Designing a helical minibinder against a bacterial SET protein

The target is a bacterial protein annotated as nuclear protein SET, possibly a single domain of it.

Target sequence: MLLVASYLAPSTIHGIGVFAANFIPANTIIWEFTAAVDWRMTADEVAAFPEPYRSAFTAYIYVDDEGYYVLCGDNARYFNHSPTPNCDDAGAYTRTLRDIQAGEELTCDYFVFDQITRQHGLDVTSFVRVD

Starting binder, a 65-residue pair of helices joined by a loop: SDDSEELFKEFQEDAEKLNKLFHDIMEEFKANGGSTDSPKLRSLMQQFLEQMNKVEDLVLELLKQ

Predicted complex (target, then binder):
Amino acid sequence: MLLVASYLAPSTIHGIGVFAANFIPANTIIWEFTAAVDWRMTADEVAAFPEPYRSAFTAYIYVDDEGYYVLCGDNARYFNHSPTPNCDDAGAYTRTLRDIQAGEELTCDYFVFDQITRQHGLDVTSFVRVD
Amino acid sequence: SDDSEELFKEFQEDAEKLNKLFHDIMEEFKANGGSTDSPKLRSLMQQFLEQMNKVEDLVLELLKQ
């Protein structure tokens, strides 16, 4: 779950983004997988859901290095990709790489943590699905 | 303007409802031992689909300004 005060707003990068509500110092953990909020699913658990619900439920999914489907249960699903991110993602947690001012968009590199992005590129991946 | 601010508030509230429905689905799926053959779970999934469509419509409106 997101561990800092944040808000959703239109992004200059893509669709909706997650923005810092307040100043955040460098090296602050701003997101951590939280089993009460987030869901780490096997491929079989995902496949148990019938369509159209499977596609709707997994629209904002990533696949971790162990092949598990991770669904963010909060607004972290709107985190955008940047090739010059201000956050570093290590799968189970995300931390700031520098001081973040209030009103800055929080971004990460999808190629670091998401197997879908590594395999298929940005075309078919997103924490944001805005058509 | 008041319209833009109200649309943003509506989006925030509807995104929170989506997060609540996600949680309810997760808990019901676990409570049923990983089965989707529950009328309660199917009702929650239908509500989630409908809520997601509302949120996506609001996103499109927000992006227009």

The site has a largely hydrophobic patch at each end, one around target L8, P10 and I16, the other around target W39, F49, Y53 and F57. Between them lies a polar stretch, target G73, D74, N75 and R77. Structures and binding outcomes here are all computed, and none comes from an experiment. Each mutant is compared with the baseline, the best design so far.

The first mutant combines F11Y and T36S, and predicted binding is reduced. Binder Y11, in the first helix, touches target L8 and I16 as phenylalanine did. In the loop, binder S36 keeps the hydrogen bond to the target A48 backbone but loses threonine's packing against A48, F49 and P50. The missing methyl group may matter, though the edits are not separated.

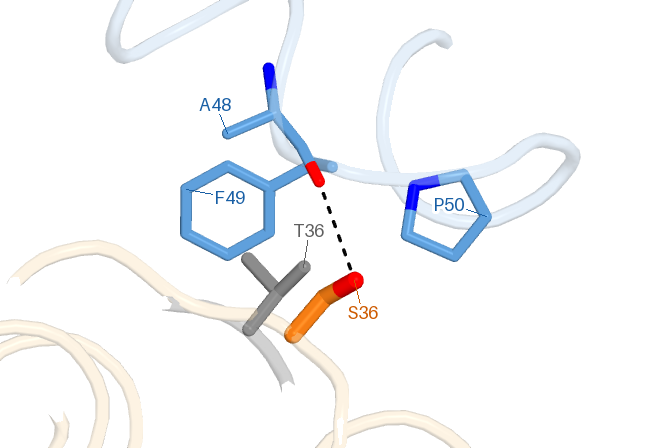
T36S beside target A48, F49 and P50, with the old side chain gray, the new one orange and target residues blue. In every panel, a dashed line is a polar contact in that particular model; the description keeps to bonds found in a majority of the models.

With H23N, in the first helix, predicted affinity rises. The histidine only grazed target A36, whereas asparagine hydrogen-bonds to target W39, R77 and the G73 backbone. The binder also shifts, and its N19 gains a hydrogen bond to target Y78. A compact amide that both donates and accepts hydrogen bonds seems well suited here. This mutant becomes the baseline.

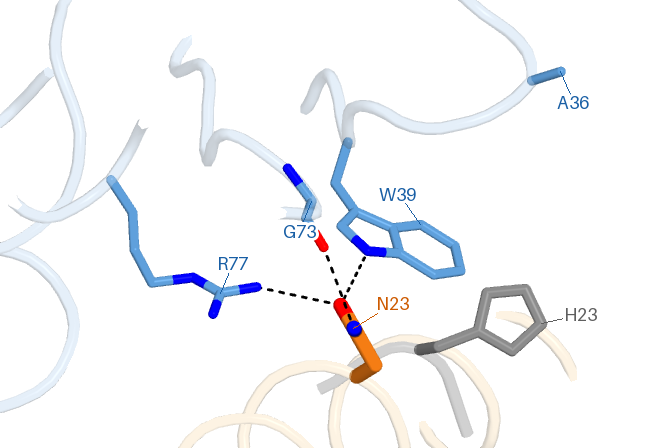
H23N with target A36, W39, G73 and R77.

Q12T leaves predicted binding essentially unchanged. Neither side chain makes lasting contact with the target from this first-helix position, and the baseline stays.

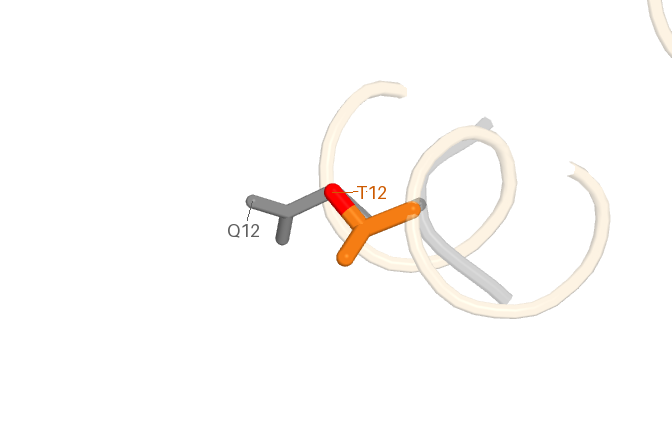
Q12T, with no target residue near enough to draw.

N19Q with V59Y is predicted to bind much more weakly. Binder N19 hydrogen-bonded to target N75, R77 and Y78; glutamine retains only the R77 bond and leans on G73. In the second helix, binder Y59 trades valine's contact with target P10 for I16 and F127, keeping G15. The whole binder moves, and either edit could be responsible.

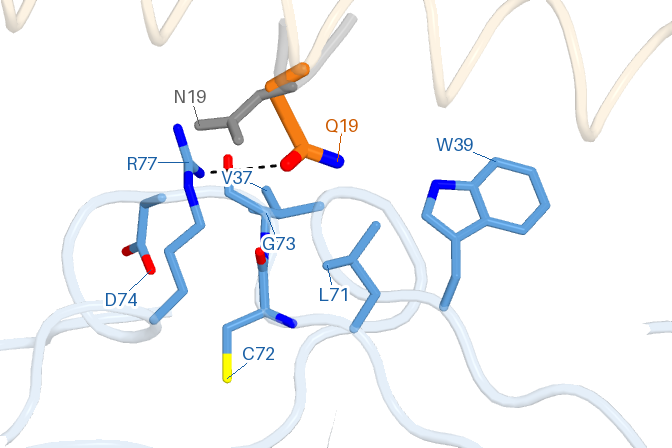
N19Q, with the old binder laid onto the new pose, near target G73, D74 and R77.

For D14E with F22Q, predicted affinity stays about level, so neither is kept. Binder position 14 has no steady partner before or after. Binder F22, midway along the first helix, touched target F57, Y60, L71, R77 and Y78, and glutamine retains just L71 and R77. The ring appears dispensable, perhaps because new contacts, such as binder M26 with target F49, compensate.

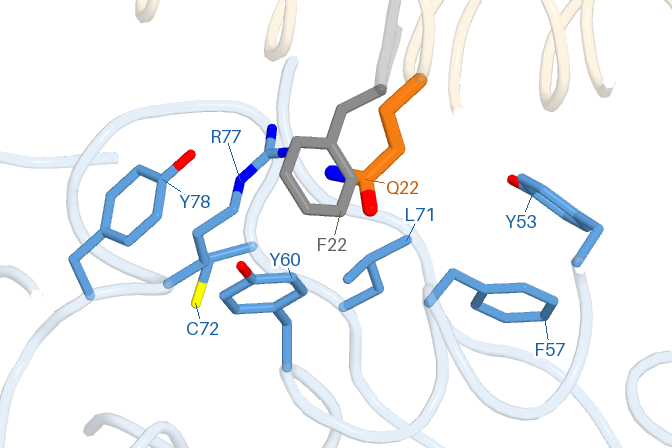
F22Q among target F57, Y60, L71, R77 and Y78.

E16Y with V59Y is predicted to bind worse. Binder position 16 stays clear of the target. Binder Y59 again gains target I16 and gives up P10, while binder F11 loses target A9 and P10. A looser hold on this proline may contribute, but neither edit is isolated.

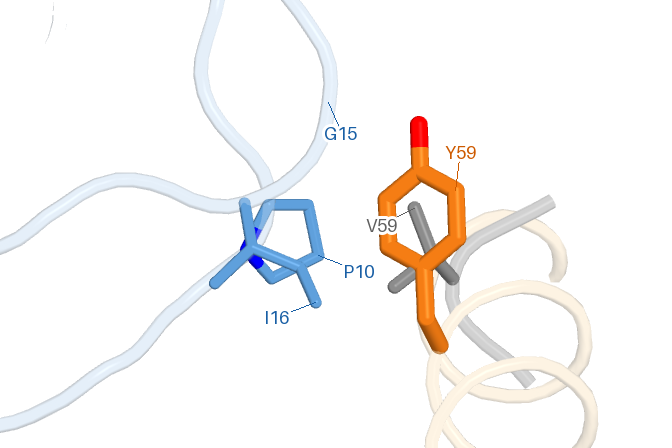
V59Y beside target P10, G15 and I16.

Pairing N19Q with M52H reduces predicted binding. Binder Q19 rests against target G73 and D74 without any of asparagine's hydrogen bonds. In the second helix, binder H52 keeps methionine's contacts with target A56 and Y60 and adds a hydrogen bond to Y60, which evidently does not rescue the pair.

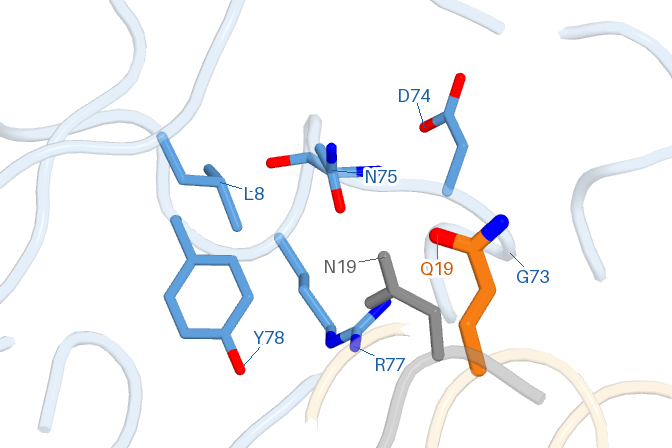
N19Q with target G73, D74, N75, R77 and Y78.

N19Q alone is predicted to destabilize the complex. Glutamine bonds to the target G73 backbone in place of N75, R77 and Y78. Its amide is the same as asparagine's, so the extra methylene probably carries it past the partners that the shorter side chain meets.

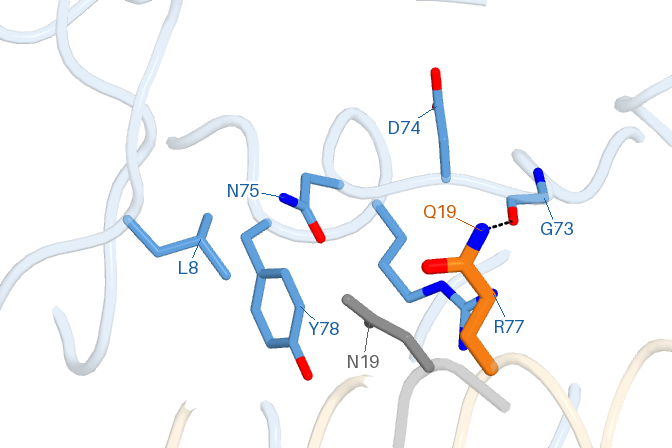
N19Q near target G73, N75, R77 and Y78.

With F11N and G34F, predicted affinity falls. Binder F11 covered target L8, A9, P10 and I16, while asparagine offers only a hydrogen bond to the L8 backbone. In the loop, binder G34 scarcely reached target A48, and phenylalanine now lies against E45. Uncovering the hydrophobic patch is a plausible cost, as is replacing a flexible loop glycine.

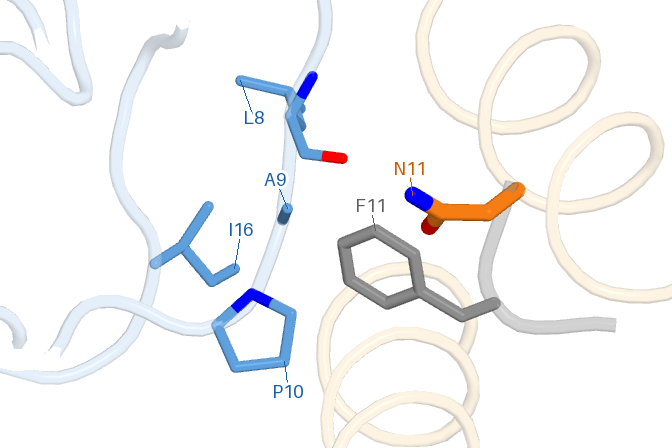
F11N beside target L8, A9, P10 and I16.

E27R with V59Y is predicted to bind more tightly. Binder position 27, in the first helix, touches target W39 as either residue, though arginine may better suit an aromatic ring and the acidic target E45 nearby. Binder Y59 this time adds target I16 while keeping both P10 and G15. Since tyrosine also appeared in mutants predicted to bind worse, the credit belongs to the pair, and both edits enter the baseline.

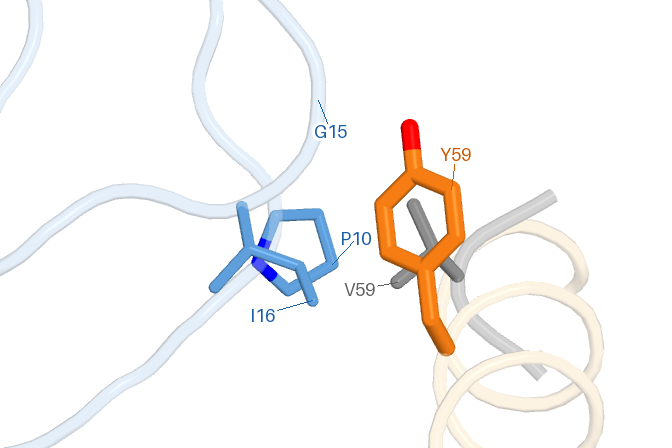
V59Y against target P10, G15 and I16.

K30Y makes little difference to predicted binding and is not kept. Binder K30, late in the first helix, touched target W39 and formed a salt bridge with E45. Tyrosine touches both and hydrogen-bonds to E45, apparently an even exchange.

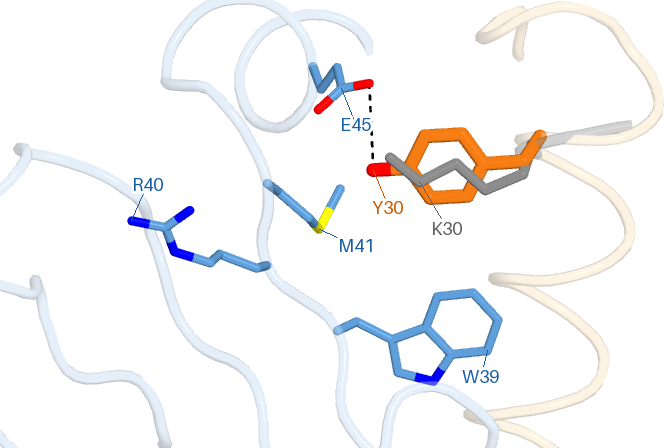
K30Y with target W39 and E45.

When N19Q is made on this baseline, predicted affinity falls sharply. Glutamine keeps the hydrogen bond to target R77 and the contact with D74, but swaps the N75 bond for one to the G73 backbone. Every glutamine tried here has lost target N75, which suggests that this partner matters particularly.

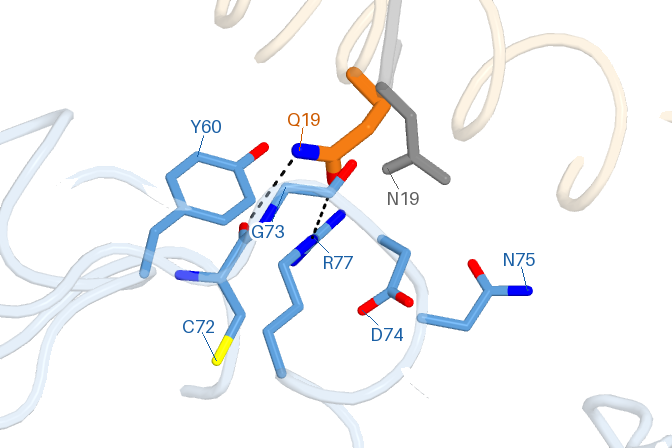
N19Q near target G73, D74, N75 and R77.

F8I with F22W is predicted to bind far worse. Early in the first helix, binder position 8 exchanges target Y7 for P10, which binder Y59 no longer touches. Binder W22 keeps target L71 and reaches Y60 and R77, but loses phenylalanine's contacts with W39, F57 and G73. The larger ring may fit poorly, although F8I could equally be the cause.

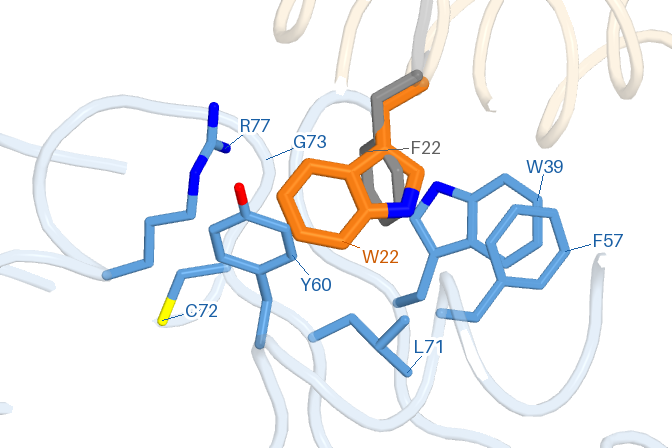
F22W among target W39, F57, Y60, L71, G73 and R77.

F8D with G34R lowers predicted affinity. Binder D8 loses the ring's contact with target Y7 and only brushes L8. Binder R34 forms a salt bridge with target E45, but binder K30 loses its own, and binder N23 and R27 both let go of target W39. The new bridge thus seems to replace an existing one.

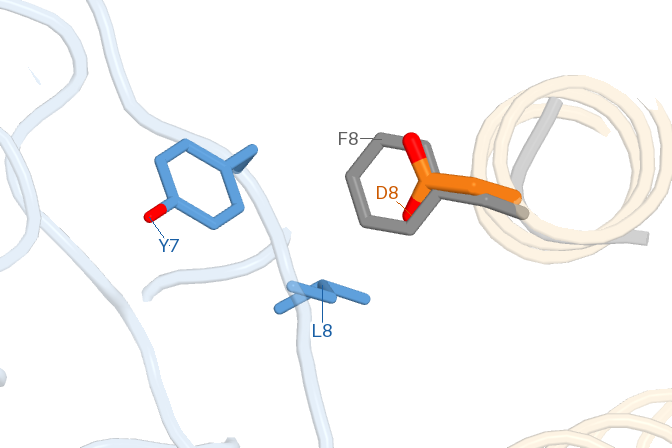
F8D beside target Y7 and L8.

For F11D with M52L, predicted binding is greatly reduced. Binder F11 lay against target L8 and I16, where aspartate finds no lasting contact. Binder position 52 moves from target A56 to Y60. A charge facing a hydrophobic patch is the likelier problem, but that remains an inference.

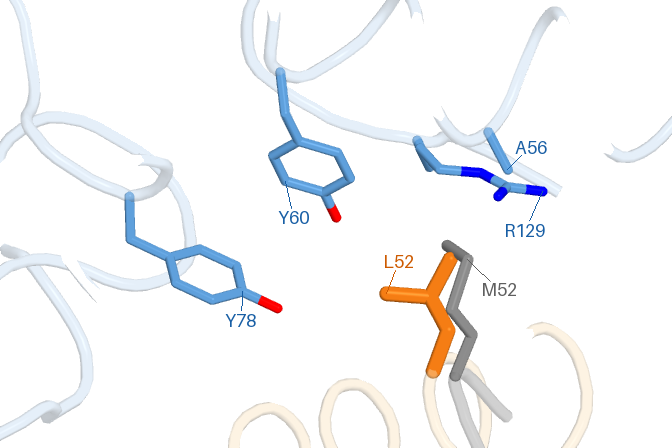
M52L near target A56 and Y60.

N19A with I25V is predicted to destabilize the complex severely. Alanine cannot make asparagine's hydrogen bonds to target N75 and R77, and it hardly reaches the target. In the first helix, binder V25 still touches target F49 and F57, as isoleucine did, although binder M26 loses both. The lost hydrogen bonds fit the N19Q results, but the smaller valine may contribute.

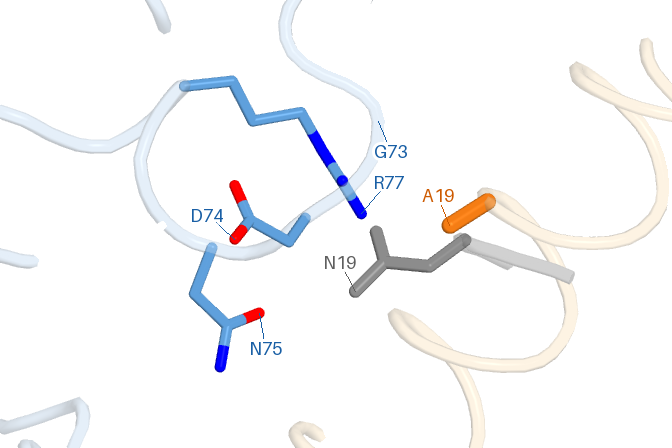
N19A with target G73, D74, N75 and R77.

With F22Q and E56Q, predicted binding is improved. Binder Q22 gives up the ring's contacts with target W39, F57 and G73, keeps L71, touches R77 and hydrogen-bonds to Y53. Binder position 56, in the second helix, has no steady target contact either way. The Y53 bond was absent when F22Q made no difference earlier, so it may help, as may removing a negative charge. Both edits are kept.

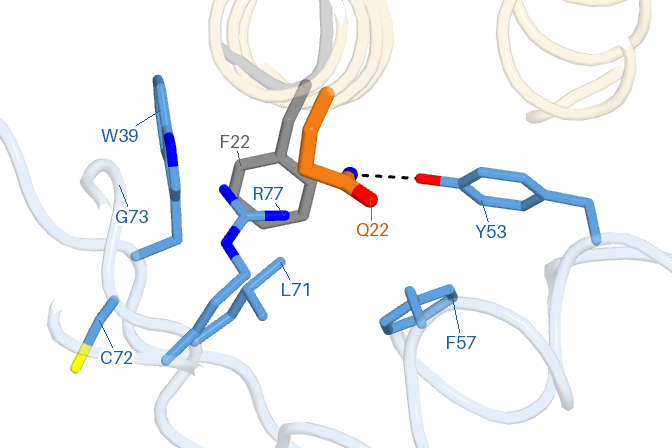
F22Q with target W39, Y53, F57, L71 and R77.

This mutant is the best design overall. It carries F22Q, H23N, E27R, E56Q and V59Y, has a confidently modelled interface, and is predicted to bind far more tightly than the start.

Final binder: SDDSEELFKEFQEDAEKLNKLQNDIMREFKANGGSTDSPKLRSLMQQFLEQMNKVQDLYLELLKQ

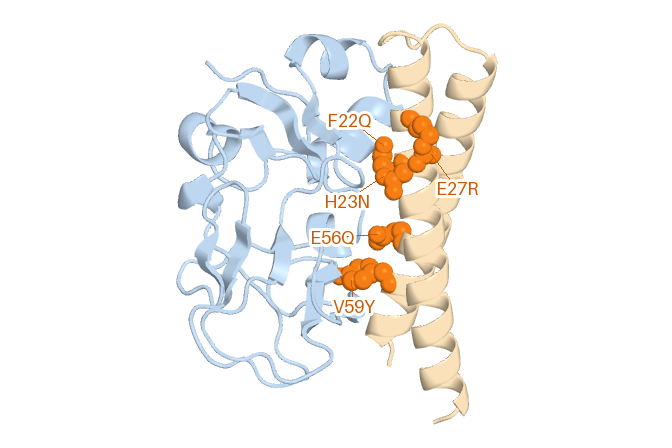
The final complex, with the target pale blue, the binder pale orange and side chains that differ from the start as orange spheres.

The predictions favor short amides at the polar center of this site. The clearest evidence is for binder N19, bonding to target N75, and binder N23, bonding to target W39 and the G73 backbone. Glutamine at binder position 22 can also serve, with support only in combination.

At the ends, the predictions favor hydrophobic cover. Binder F8, F11 and Y59 lie over target Y7, L8, P10 and I16, with the tyrosine favored only alongside E27R. Binder I25, M26, F29, T36, M45 and F48 cover the patch around target F49 and Y53, and either lysine or tyrosine at binder position 30 suits target E45.

The firmest thing to avoid is lengthening binder N19 to glutamine. On the weaker evidence of paired edits, the predictions also disfavor alanine there, polar or charged replacements for binder F8 and F11, tryptophan at 22, serine at 36 and bulky residues in place of G34.